# Nanobody mutations against a Pseudomonas tail fiber assembly protein

Target, a Pseudomonas tail fiber assembly protein or one domain of it: MYFSVQTGGFYDPDMHGPFEPGNPACGIPSDAVEISREQWAELLAGNAAGQIITVKKGLPVLADPPPPTSDELMDQERRWRDGRLTQTDSVVTRHRDEQEDGAATTLTADQYSQLQAYRRALRAWPESGEFPLSQHRPPAPEWLSGLLA

Starting nanobody (VHH): QVQLVESGGGLVQAGGSLRLSCAASGRTSRLYGMGWFRQAQGKEREFVATIGRIVDFTYYTNSVKGRFTISRDDATNTVYLQMNSLKPEDTAIYYCAAARHFFFDPGESPSEYNYWGQGTQVTVSS

Backbone model:
């Protein structure tokens, strides 16, 4: 097996042809370095197990993926918040339509008030001092999950 | 999970230039590489260029070498495709793509990429 830093690719002589640096028809880049069968098997197993492949002194090596950065956590929490707002939009619309029709509402007045408080907390989540810690997400009213499922 | 959003497409005259952007969000720290593909009407999606995320490499299809430049800005998690000397043959929907896994070849196959943007239209008039 061969690895090219120039292309970031792995090459198998059995598939890409023999390694012939200096031949323009060669299917393996001329900068490629040989890696052993044991190294290749280790890279395959580690990458399949969720490790990332990086380069050290021109050779491919396994590393653990870094923990999420602060920016990555912030993006995750904004997407979660937007999703919850979208998910609850139809519940708000239904309640308002039922009120306009003078019909019995699916939500009680207290439940609707709790929903609106929850949605206000969601909108404010990125400005919260606990953002982006998912453990501290605004709590949903307990009855909401049964209605959305 | 990773989301990709392309921008910068449009209409341009032959010989002109455009710069495409691809903003990546989500868990980008695990990505091996990012690239651009394009699909002209009635044709299969084809490779344009790729850039390493951790390993420092760039690779281009032959038809764009010397005209297109792929680059990245790690501070904004954005990849750019600077397209110069545009030809009518460059007219296509351009897709940003990202790979979690190493490339078995220089990353020319769409099957090596795990995440895709929605695409941005580039039209080059004669």

The site combines the target's N-terminal strands and loop (Gln6 to Asp12), helical residues such as Met15, His16, Trp40 and Asn47, a strand from Ile52 to Val55, and Pro65 and Pro66. All three binder CDRs meet it, and the framework reaches target Arg79. Numbering is sequential along each chain and follows no antibody scheme.

All structures and changes in binding described here are computed, not measured.

## Tyr32Val and Thr58Lys

If the binder undergoes Tyr32Val and Thr58Lys, its complex is predicted to form far less readily than with the starting design, the first running best. The mutant has no reliable pose. In CDR1, Tyr32 rests against target Gly8 and hydrogen-bonds to its backbone, while Thr58 in CDR2 only grazes target Gln6. Valine lacks tyrosine's reach and hydroxyl, a plausible cost, though the lysine may also matter.

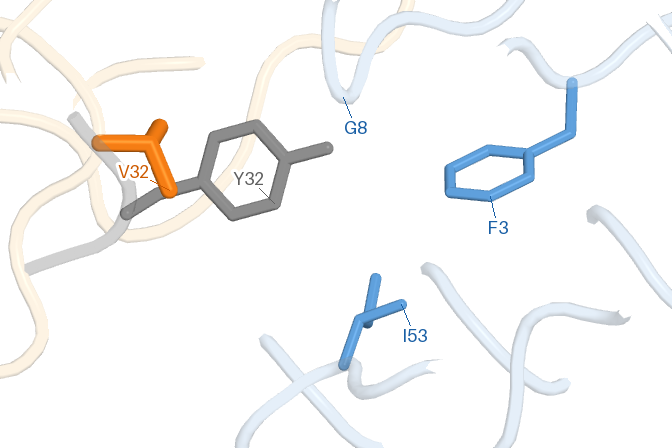
Tyr32Val beside target Phe3, Gly8 and Ile53, with the old side chain gray, the new one orange and target residues blue. Only one of the repeated predictions is pictured each time, with dashes for its possible hydrogen bonds; a bond that most other predictions lack is treated as absent in the text.

## Arg30Thr and Ile54Val

The predicted effect of Arg30Thr and Ile54Val on binding is favorable. Threonine in CDR1 keeps arginine's contact with target Pro65, so a long, charged side chain seems unnecessary there. Valine in CDR2 stays against target Thr54 but gives up Ile52. Binder Phe102 gains a backbone hydrogen bond to target Asn47, and binder Thr28 loses its bond to target Glu72. The smaller residues may let the loops settle better. Both are carried forward in the new running best.

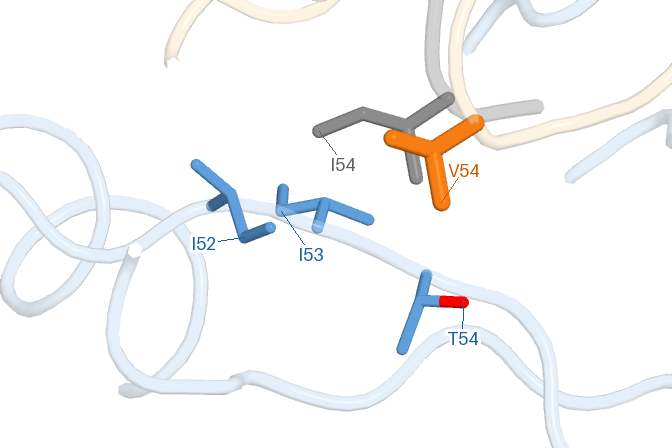
Ile54Val beside target Ile52, Ile53 and Thr54.

## Thr58Asn and Phe104Trp

The Thr58Asn, Phe104Trp variant should bind less tightly than the running best, by prediction. Asn58 remains as marginal to target Gln6 as threonine is. In CDR3, Phe104 lies against target Trp40, and the larger tryptophan adds Met1 and Met15. Binder Ser29 trades target Pro66 for a backbone hydrogen bond to Glu72. The extra hydrophobic contact does not bring a better outcome, and neither mutation is kept.

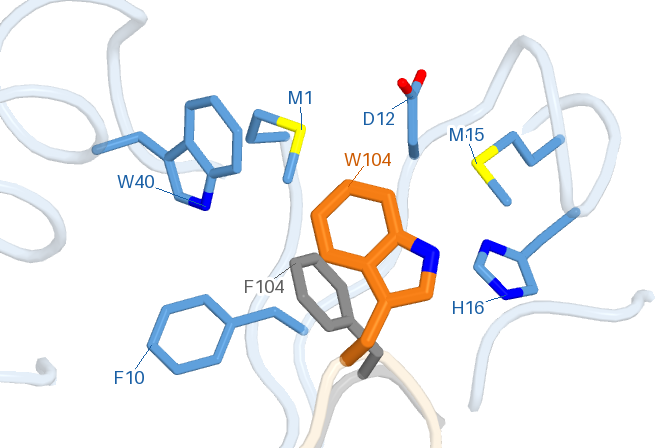
Phe104Trp among target Met1, Phe10, Met15 and Trp40.

## Asp56Glu and Phe57Tyr

Computationally, the binder carrying Asp56Glu and Phe57Tyr compares very unfavorably with the running best. In CDR2, Asp56 only brushes target Val5, whereas Phe57 covers target Gln6, Thr7 and Gly8. Both mutations are conservative, yet the mutant cannot be placed with confidence. The ring's seat may have little room for an added hydroxyl.

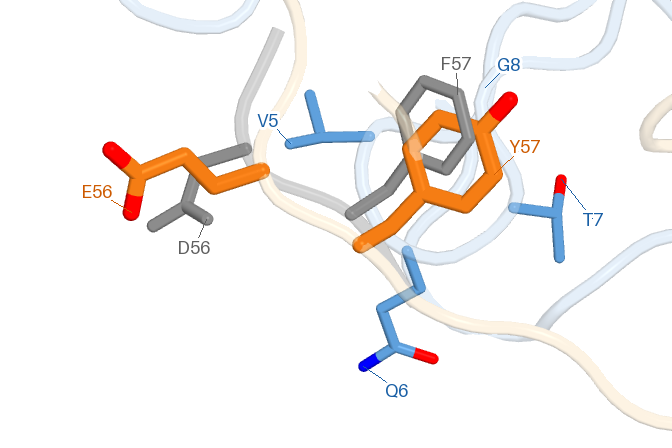
Phe57Tyr and Asp56Glu beside target Val5 to Gly8.

## Gly26Lys and Tyr32Arg

With Gly26Lys and Tyr32Arg, the complex is expected to form far less readily, and no dependable pose emerges. Gly26 in CDR1 sits at the fringe of target Glu72 and Asp75, but offering these acids a lysine does not rescue the pair. Arginine replaces a ring that bonds to the target Gly8 backbone and, in the running best, also contacts Ile53. A flexible, charged chain is probably a poor substitute.

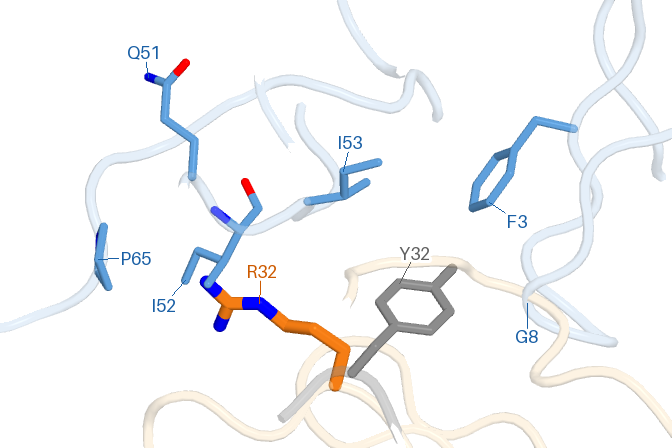
Tyr32Arg laid onto the earlier design's pose, near target Phe3, Gly8 and Ile53.

## Ser29Tyr and Asp105Trp

Ser29Tyr and Asp105Trp have a strongly unfavorable predicted effect. Tyr29 in CDR1 only skims target Pro66 and Glu72, where serine sits against Pro66. In CDR3, Asp105 hydrogen-bonds to target His16; tryptophan instead lies on Thr7 and Tyr11 and bonds through its backbone to Phe10 and His16.

The pose shifts. Binder Arg53 and Val54 pair with the target Gln6 backbone, while binder Tyr32 loses its Gly8 bond and Ile53 contact, and Val54 leaves target Thr54. The added bulk seems to win new contacts at the expense of better ones.

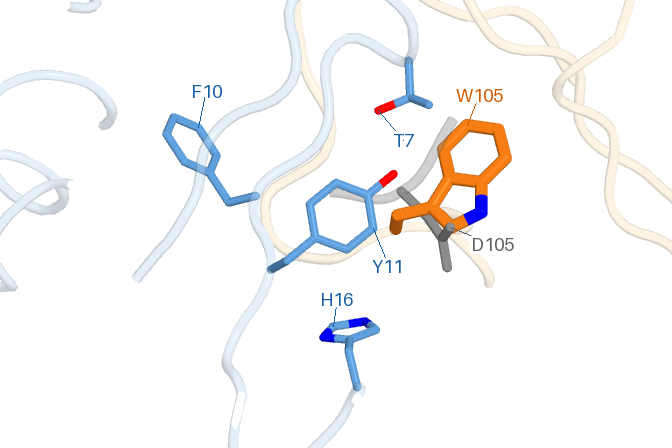
Asp105Trp beside target Thr7, Phe10, Tyr11 and His16.

## Asp56Ile and Phe57Leu

The Asp56Ile, Phe57Leu variant is predicted to bind far less tightly than the running best, and its placement is uncertain. Leucine is hydrophobic but lacks the flat face that phenylalanine lays across target Gln6 to Gly8. Isoleucine also removes a charge near target Val5 and could alter the CDR2 turn.

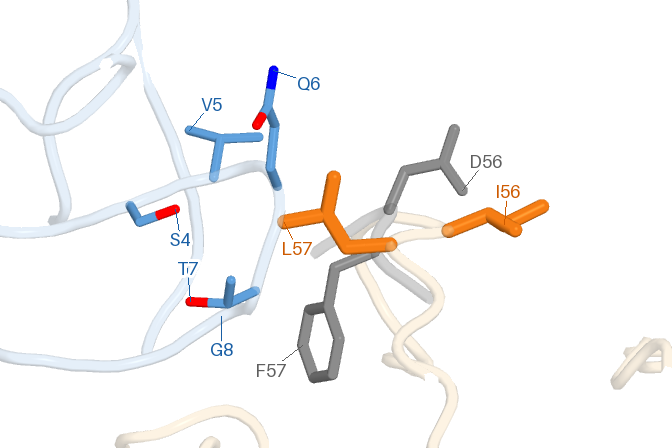
Phe57Leu and Asp56Ile laid onto the earlier design's pose, beside target Ser4 to Gly8.

## Arg27Lys and Phe57Tyr

In the computation, the binder with Arg27Lys and Phe57Tyr fares much worse than the running best. Arg27 in CDR1 hydrogen-bonds to the target Pro66 backbone, contacts Pro68 and forms a salt bridge with Glu72. Lysine holds no lasting contact, suggesting that charge alone cannot replace the broad guanidinium group. Tyr57 keeps only target Thr7 of phenylalanine's partners, and binder Phe102 loses its bond to target Asn47.

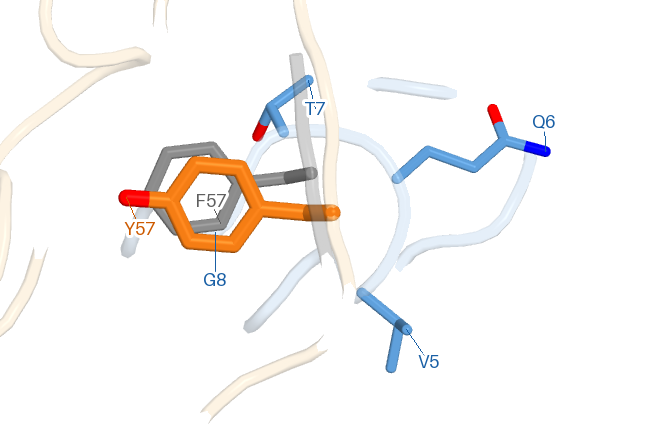
Phe57Tyr beside target Gln6, Thr7 and Gly8.

## Gly26Arg and His101Tyr

If the binder takes Gly26Arg and His101Tyr, the modelled complex forms far less readily, with no trustworthy pose. His101 in CDR3 hydrogen-bonds to target Asn47, and the longer tyrosine may not reproduce that geometry. Arginine puts a positive charge near target Glu72 and Asp75, but costs CDR1 the backbone freedom of glycine.

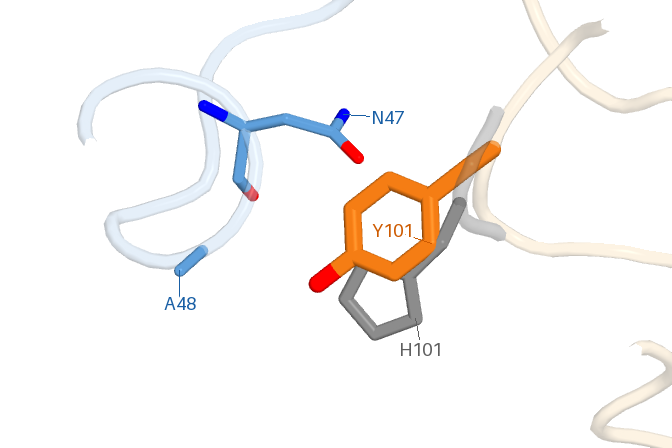
His101Tyr laid onto the earlier design's pose, beside target Asn47 and Ala48.

## Gly26Met and Phe104Met

The computed effect of Gly26Met and Phe104Met is strongly unfavorable. Methionine replaces both the ring against target Trp40 and the glycine near target Glu72. With no reliable pose, contacts cannot explain the result. Charged and neutral replacements of Gly26 have now fared alike, hinting that the loop needs glycine.

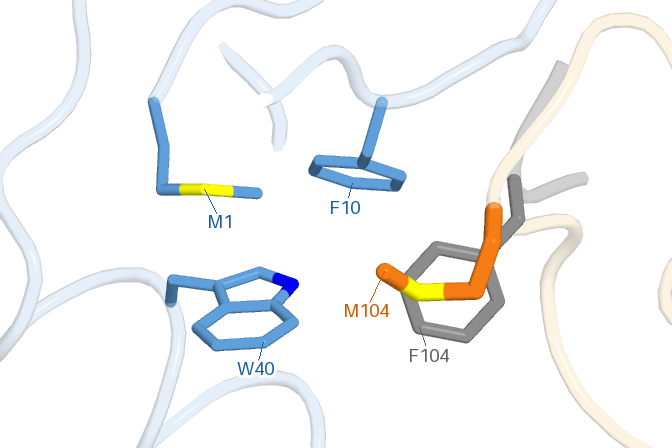
Phe104Met beside target Met1, Phe10 and Trp40.

## Val54Leu and Arg100Leu

The Val54Leu, Arg100Leu variant is expected to bind less tightly than the running best. Leu54 contacts target Ile52 instead of Thr54, and binder Val55 also leaves Thr54. In CDR3, position 100 stays peripheral to target Asn47 with either residue, and binder Phe102 loses its bond to Asn47. Binder Thr30 and His101 gain packing against target Ile52 and Asn47, respectively, without making up the difference. Compact valine may seat CDR2 better on this strand.

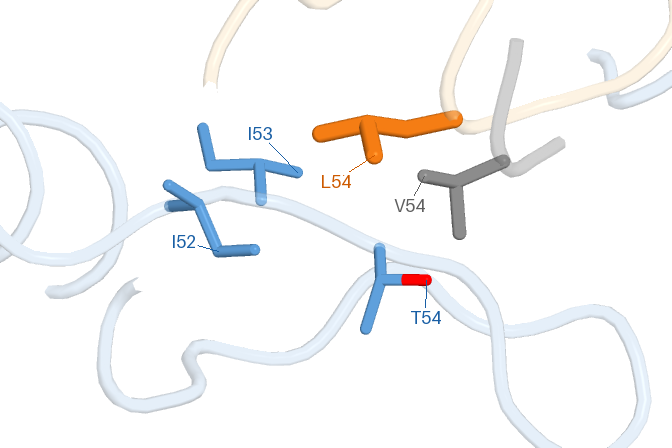
Val54Leu beside target Ile52, Ile53 and Thr54.

## Tyr59Gln and Arg100Phe

Computationally, the binder with Tyr59Gln and Arg100Phe falls far below the running best. Tyr59 in CDR2 rests on target Thr7, which glutamine scarcely reaches. Phe100, like arginine, only grazes target Asn47, and binder Val55 moves from target Thr54 to Val5. Losing aromatic cover over Thr7 is a likely cost, though Phe100 could also disturb CDR3.

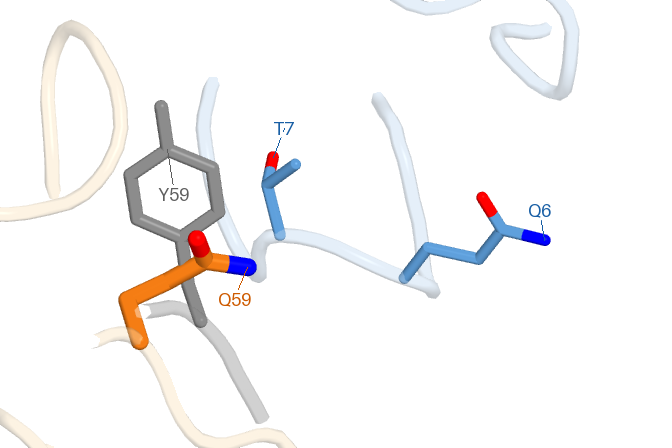
Tyr59Gln beside target Gln6 and Thr7.

## Ser29Thr and Phe103Tyr

Given Ser29Thr and Phe103Tyr, the complex is predicted to form far less readily, and the pose is unresolved. Ser29 lies against target Pro66, and Phe103 in CDR3 pairs its backbone with target Phe10. Tyrosine could in principle make the same bond, so the contacts leave this large loss unexplained.

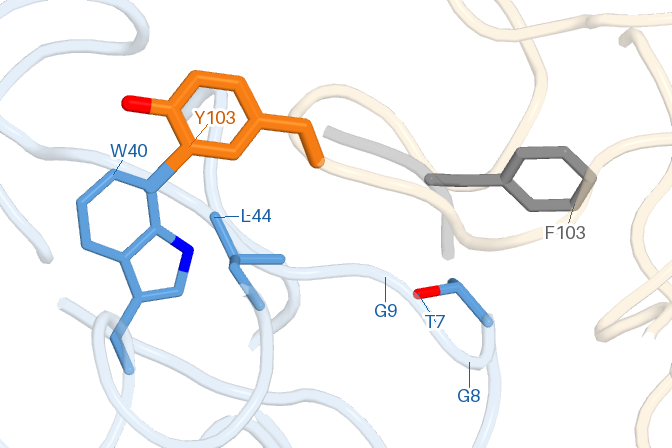
Phe103Tyr near target Gly8, Gly9, Trp40 and Leu44.

## Phe57Val and His101Leu

The predicted effect of Phe57Val and His101Leu is strongly unfavorable, with no convincing pose. Valine is probably too short to span target Gln6 to Gly8, and leucine's side chain cannot replace histidine's hydrogen bond to target Asn47. Either loss could be responsible.

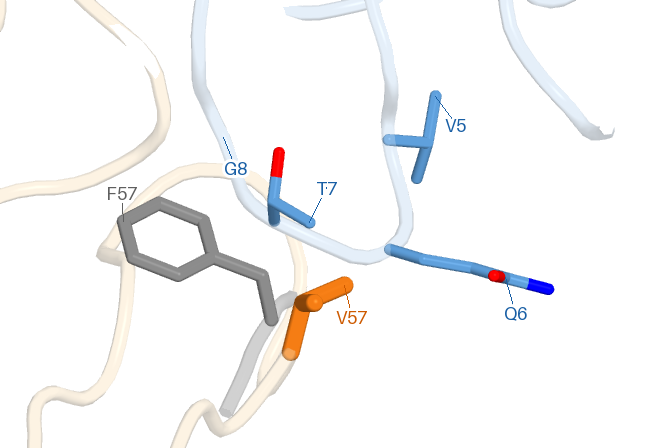
Phe57Val laid onto the earlier design's pose, beside target Val5 to Gly8.

## Ser29Gly and Phe104Gly

The Ser29Gly, Phe104Gly variant should, as modelled, bind more tightly than the running best. Gly29 only brushes target Ile52, Pro65 and Pro66. Gly104 gives up the ring against target Trp40 and forms a backbone hydrogen bond with Phe10.

CDR3 rearranges around it. Phe102 loses its packing on target Phe10 and Leu44 and pairs with the Phe10 backbone, while Phe103 lies against target Asp12, Met15 and His16. Binder His101 gains target Leu44, and Arg100 bonds through its backbone to target Asn47. In CDR2, Val55 exchanges target Thr54 for Val5. Glycine's flexibility may let CDR3 follow the target strand more closely, although neither mutation is tested alone. Both are carried forward in the new running best.

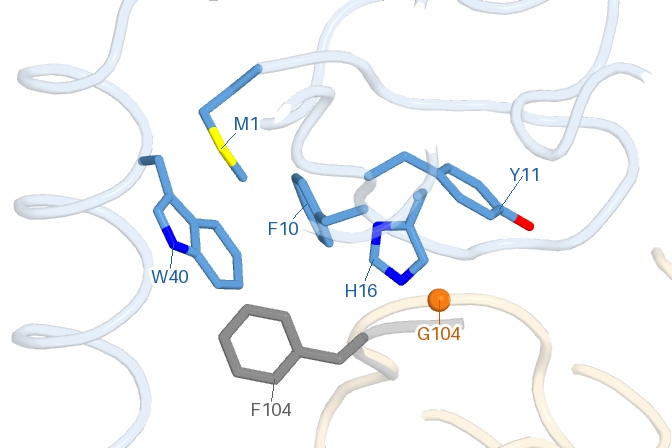
Phe104Gly near target Phe10, Tyr11, His16 and Trp40.

## Arg27Phe and Gly104Arg

In the prediction, the binder carrying Arg27Phe and Gly104Arg compares very poorly with the running best and has no settled pose. Phenylalanine removes the charge from a residue lying on target Pro68. Arginine at 104 may crowd the backbone pairing that glycine makes with target Phe10.

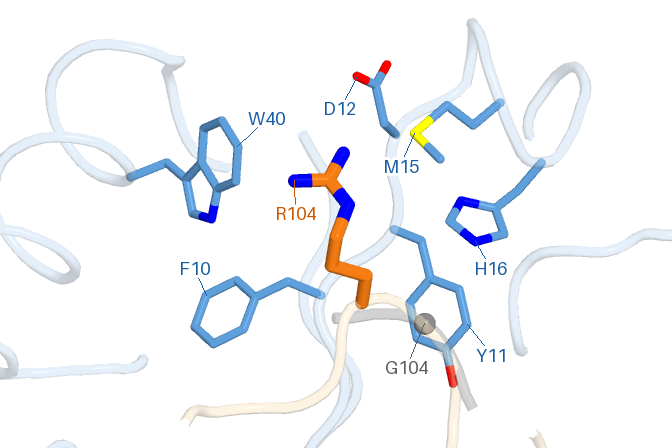
Gly104Arg near target Phe10, Tyr11, Asp12 and Trp40.

## Phe102Tyr and Phe103Leu

If the binder undergoes Phe102Tyr and Phe103Leu, its complex is expected to form far less readily. Tyr102 keeps the backbone bond to target Phe10. Leu103 retains target Met15 and His16 but loses Asp12, and framework Ser25 gains a hydrogen bond to target Arg79. Leucine may cover this patch less well than a ring, but such modest contact changes hardly explain so large a drop.

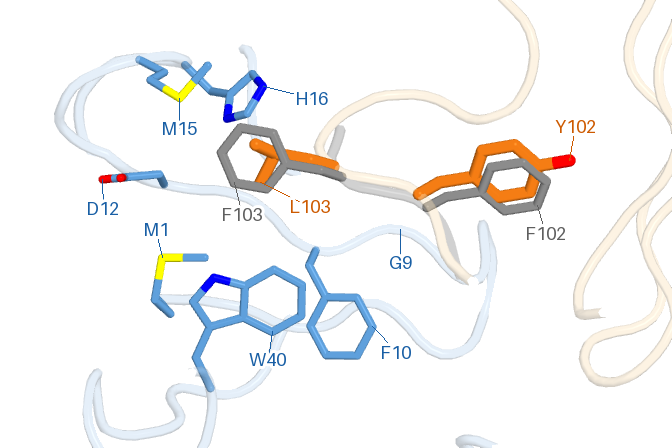
Phe103Leu and Phe102Tyr near target Phe10, Asp12, Met15 and His16.

## Gly29Asn and Pro106Glu

Gly29Asn and Pro106Glu have a strongly unfavorable computed effect. Asn29 makes fuller contact with target Pro66 than glycine does, and Glu106 keeps proline's contact with target Thr7. Despite gains elsewhere, binder Val55 leaves target Val55, and binder Glu108 loses its hydrogen bond to target His16. Replacing rigid proline with an acid may loosen CDR3.

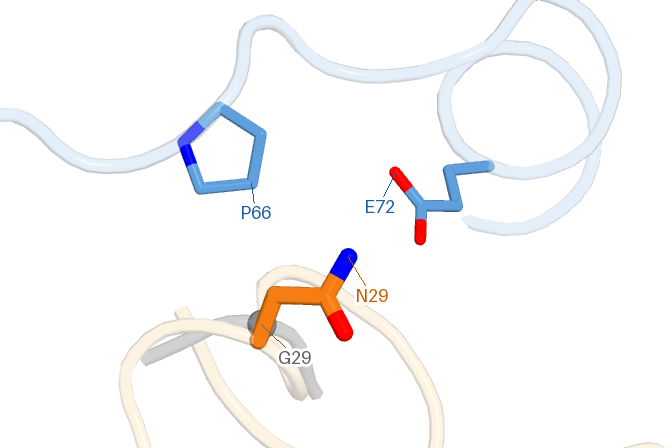
Gly29Asn beside target Pro66 and Glu72.

## The resulting design

The best design overall carries Ser29Gly, Arg30Thr, Ile54Val and Phe104Gly. It is predicted to bind far better than the starting nanobody, with moderate confidence in the modelled interface.

Final sequence: QVQLVESGGGLVQAGGSLRLSCAASGRTGTLYGMGWFRQAQGKEREFVATIGRVVDFTYYTNSVKGRFTISRDDATNTVYLQMNSLKPEDTAIYYCAAARHFFGDPGESPSEYNYWGQGTQVTVSS

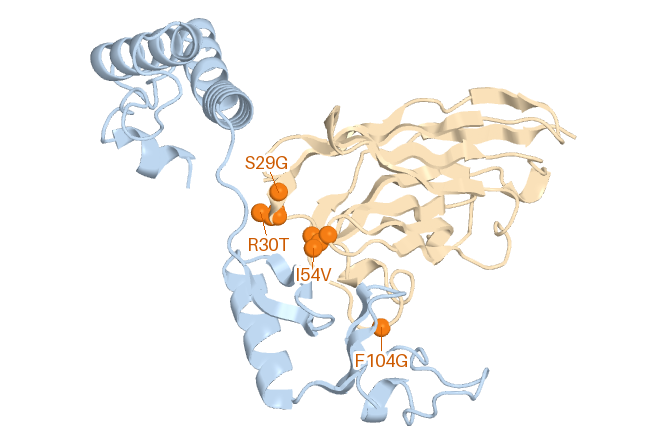
The whole final complex, with the target pale blue, the binder pale orange and the side chains that differ from the start as orange spheres.

## What this target wants from a binder

Because every mutant pairs two mutations, single-position preferences are inferences. The predictions favor aromatic cover of target Thr7 and Gly8 by binder Tyr32, Phe57 and Tyr59, with Tyr32 also bonding to the Gly8 backbone. In CDR3, they favor Phe102 and Gly104 pairing with the target Phe10 backbone, Phe103 against target Met15 and His16, and His101 bonding to target Asn47. Binder Asp105 and Glu108 add hydrogen bonds to target Tyr11 and His16, respectively.

Near the target's prolines, the favored binder has Arg27 alongside small residues, Gly29 and Thr30, and it sets compact Val54 against target Thr54. The predictions discourage replacing Gly26 or Pro106, adding bulk at 29, 104 or 105, and assuming that swaps such as phenylalanine to tyrosine or arginine to lysine are harmless. Close backbone fit appears to matter more here than extra side-chain contact.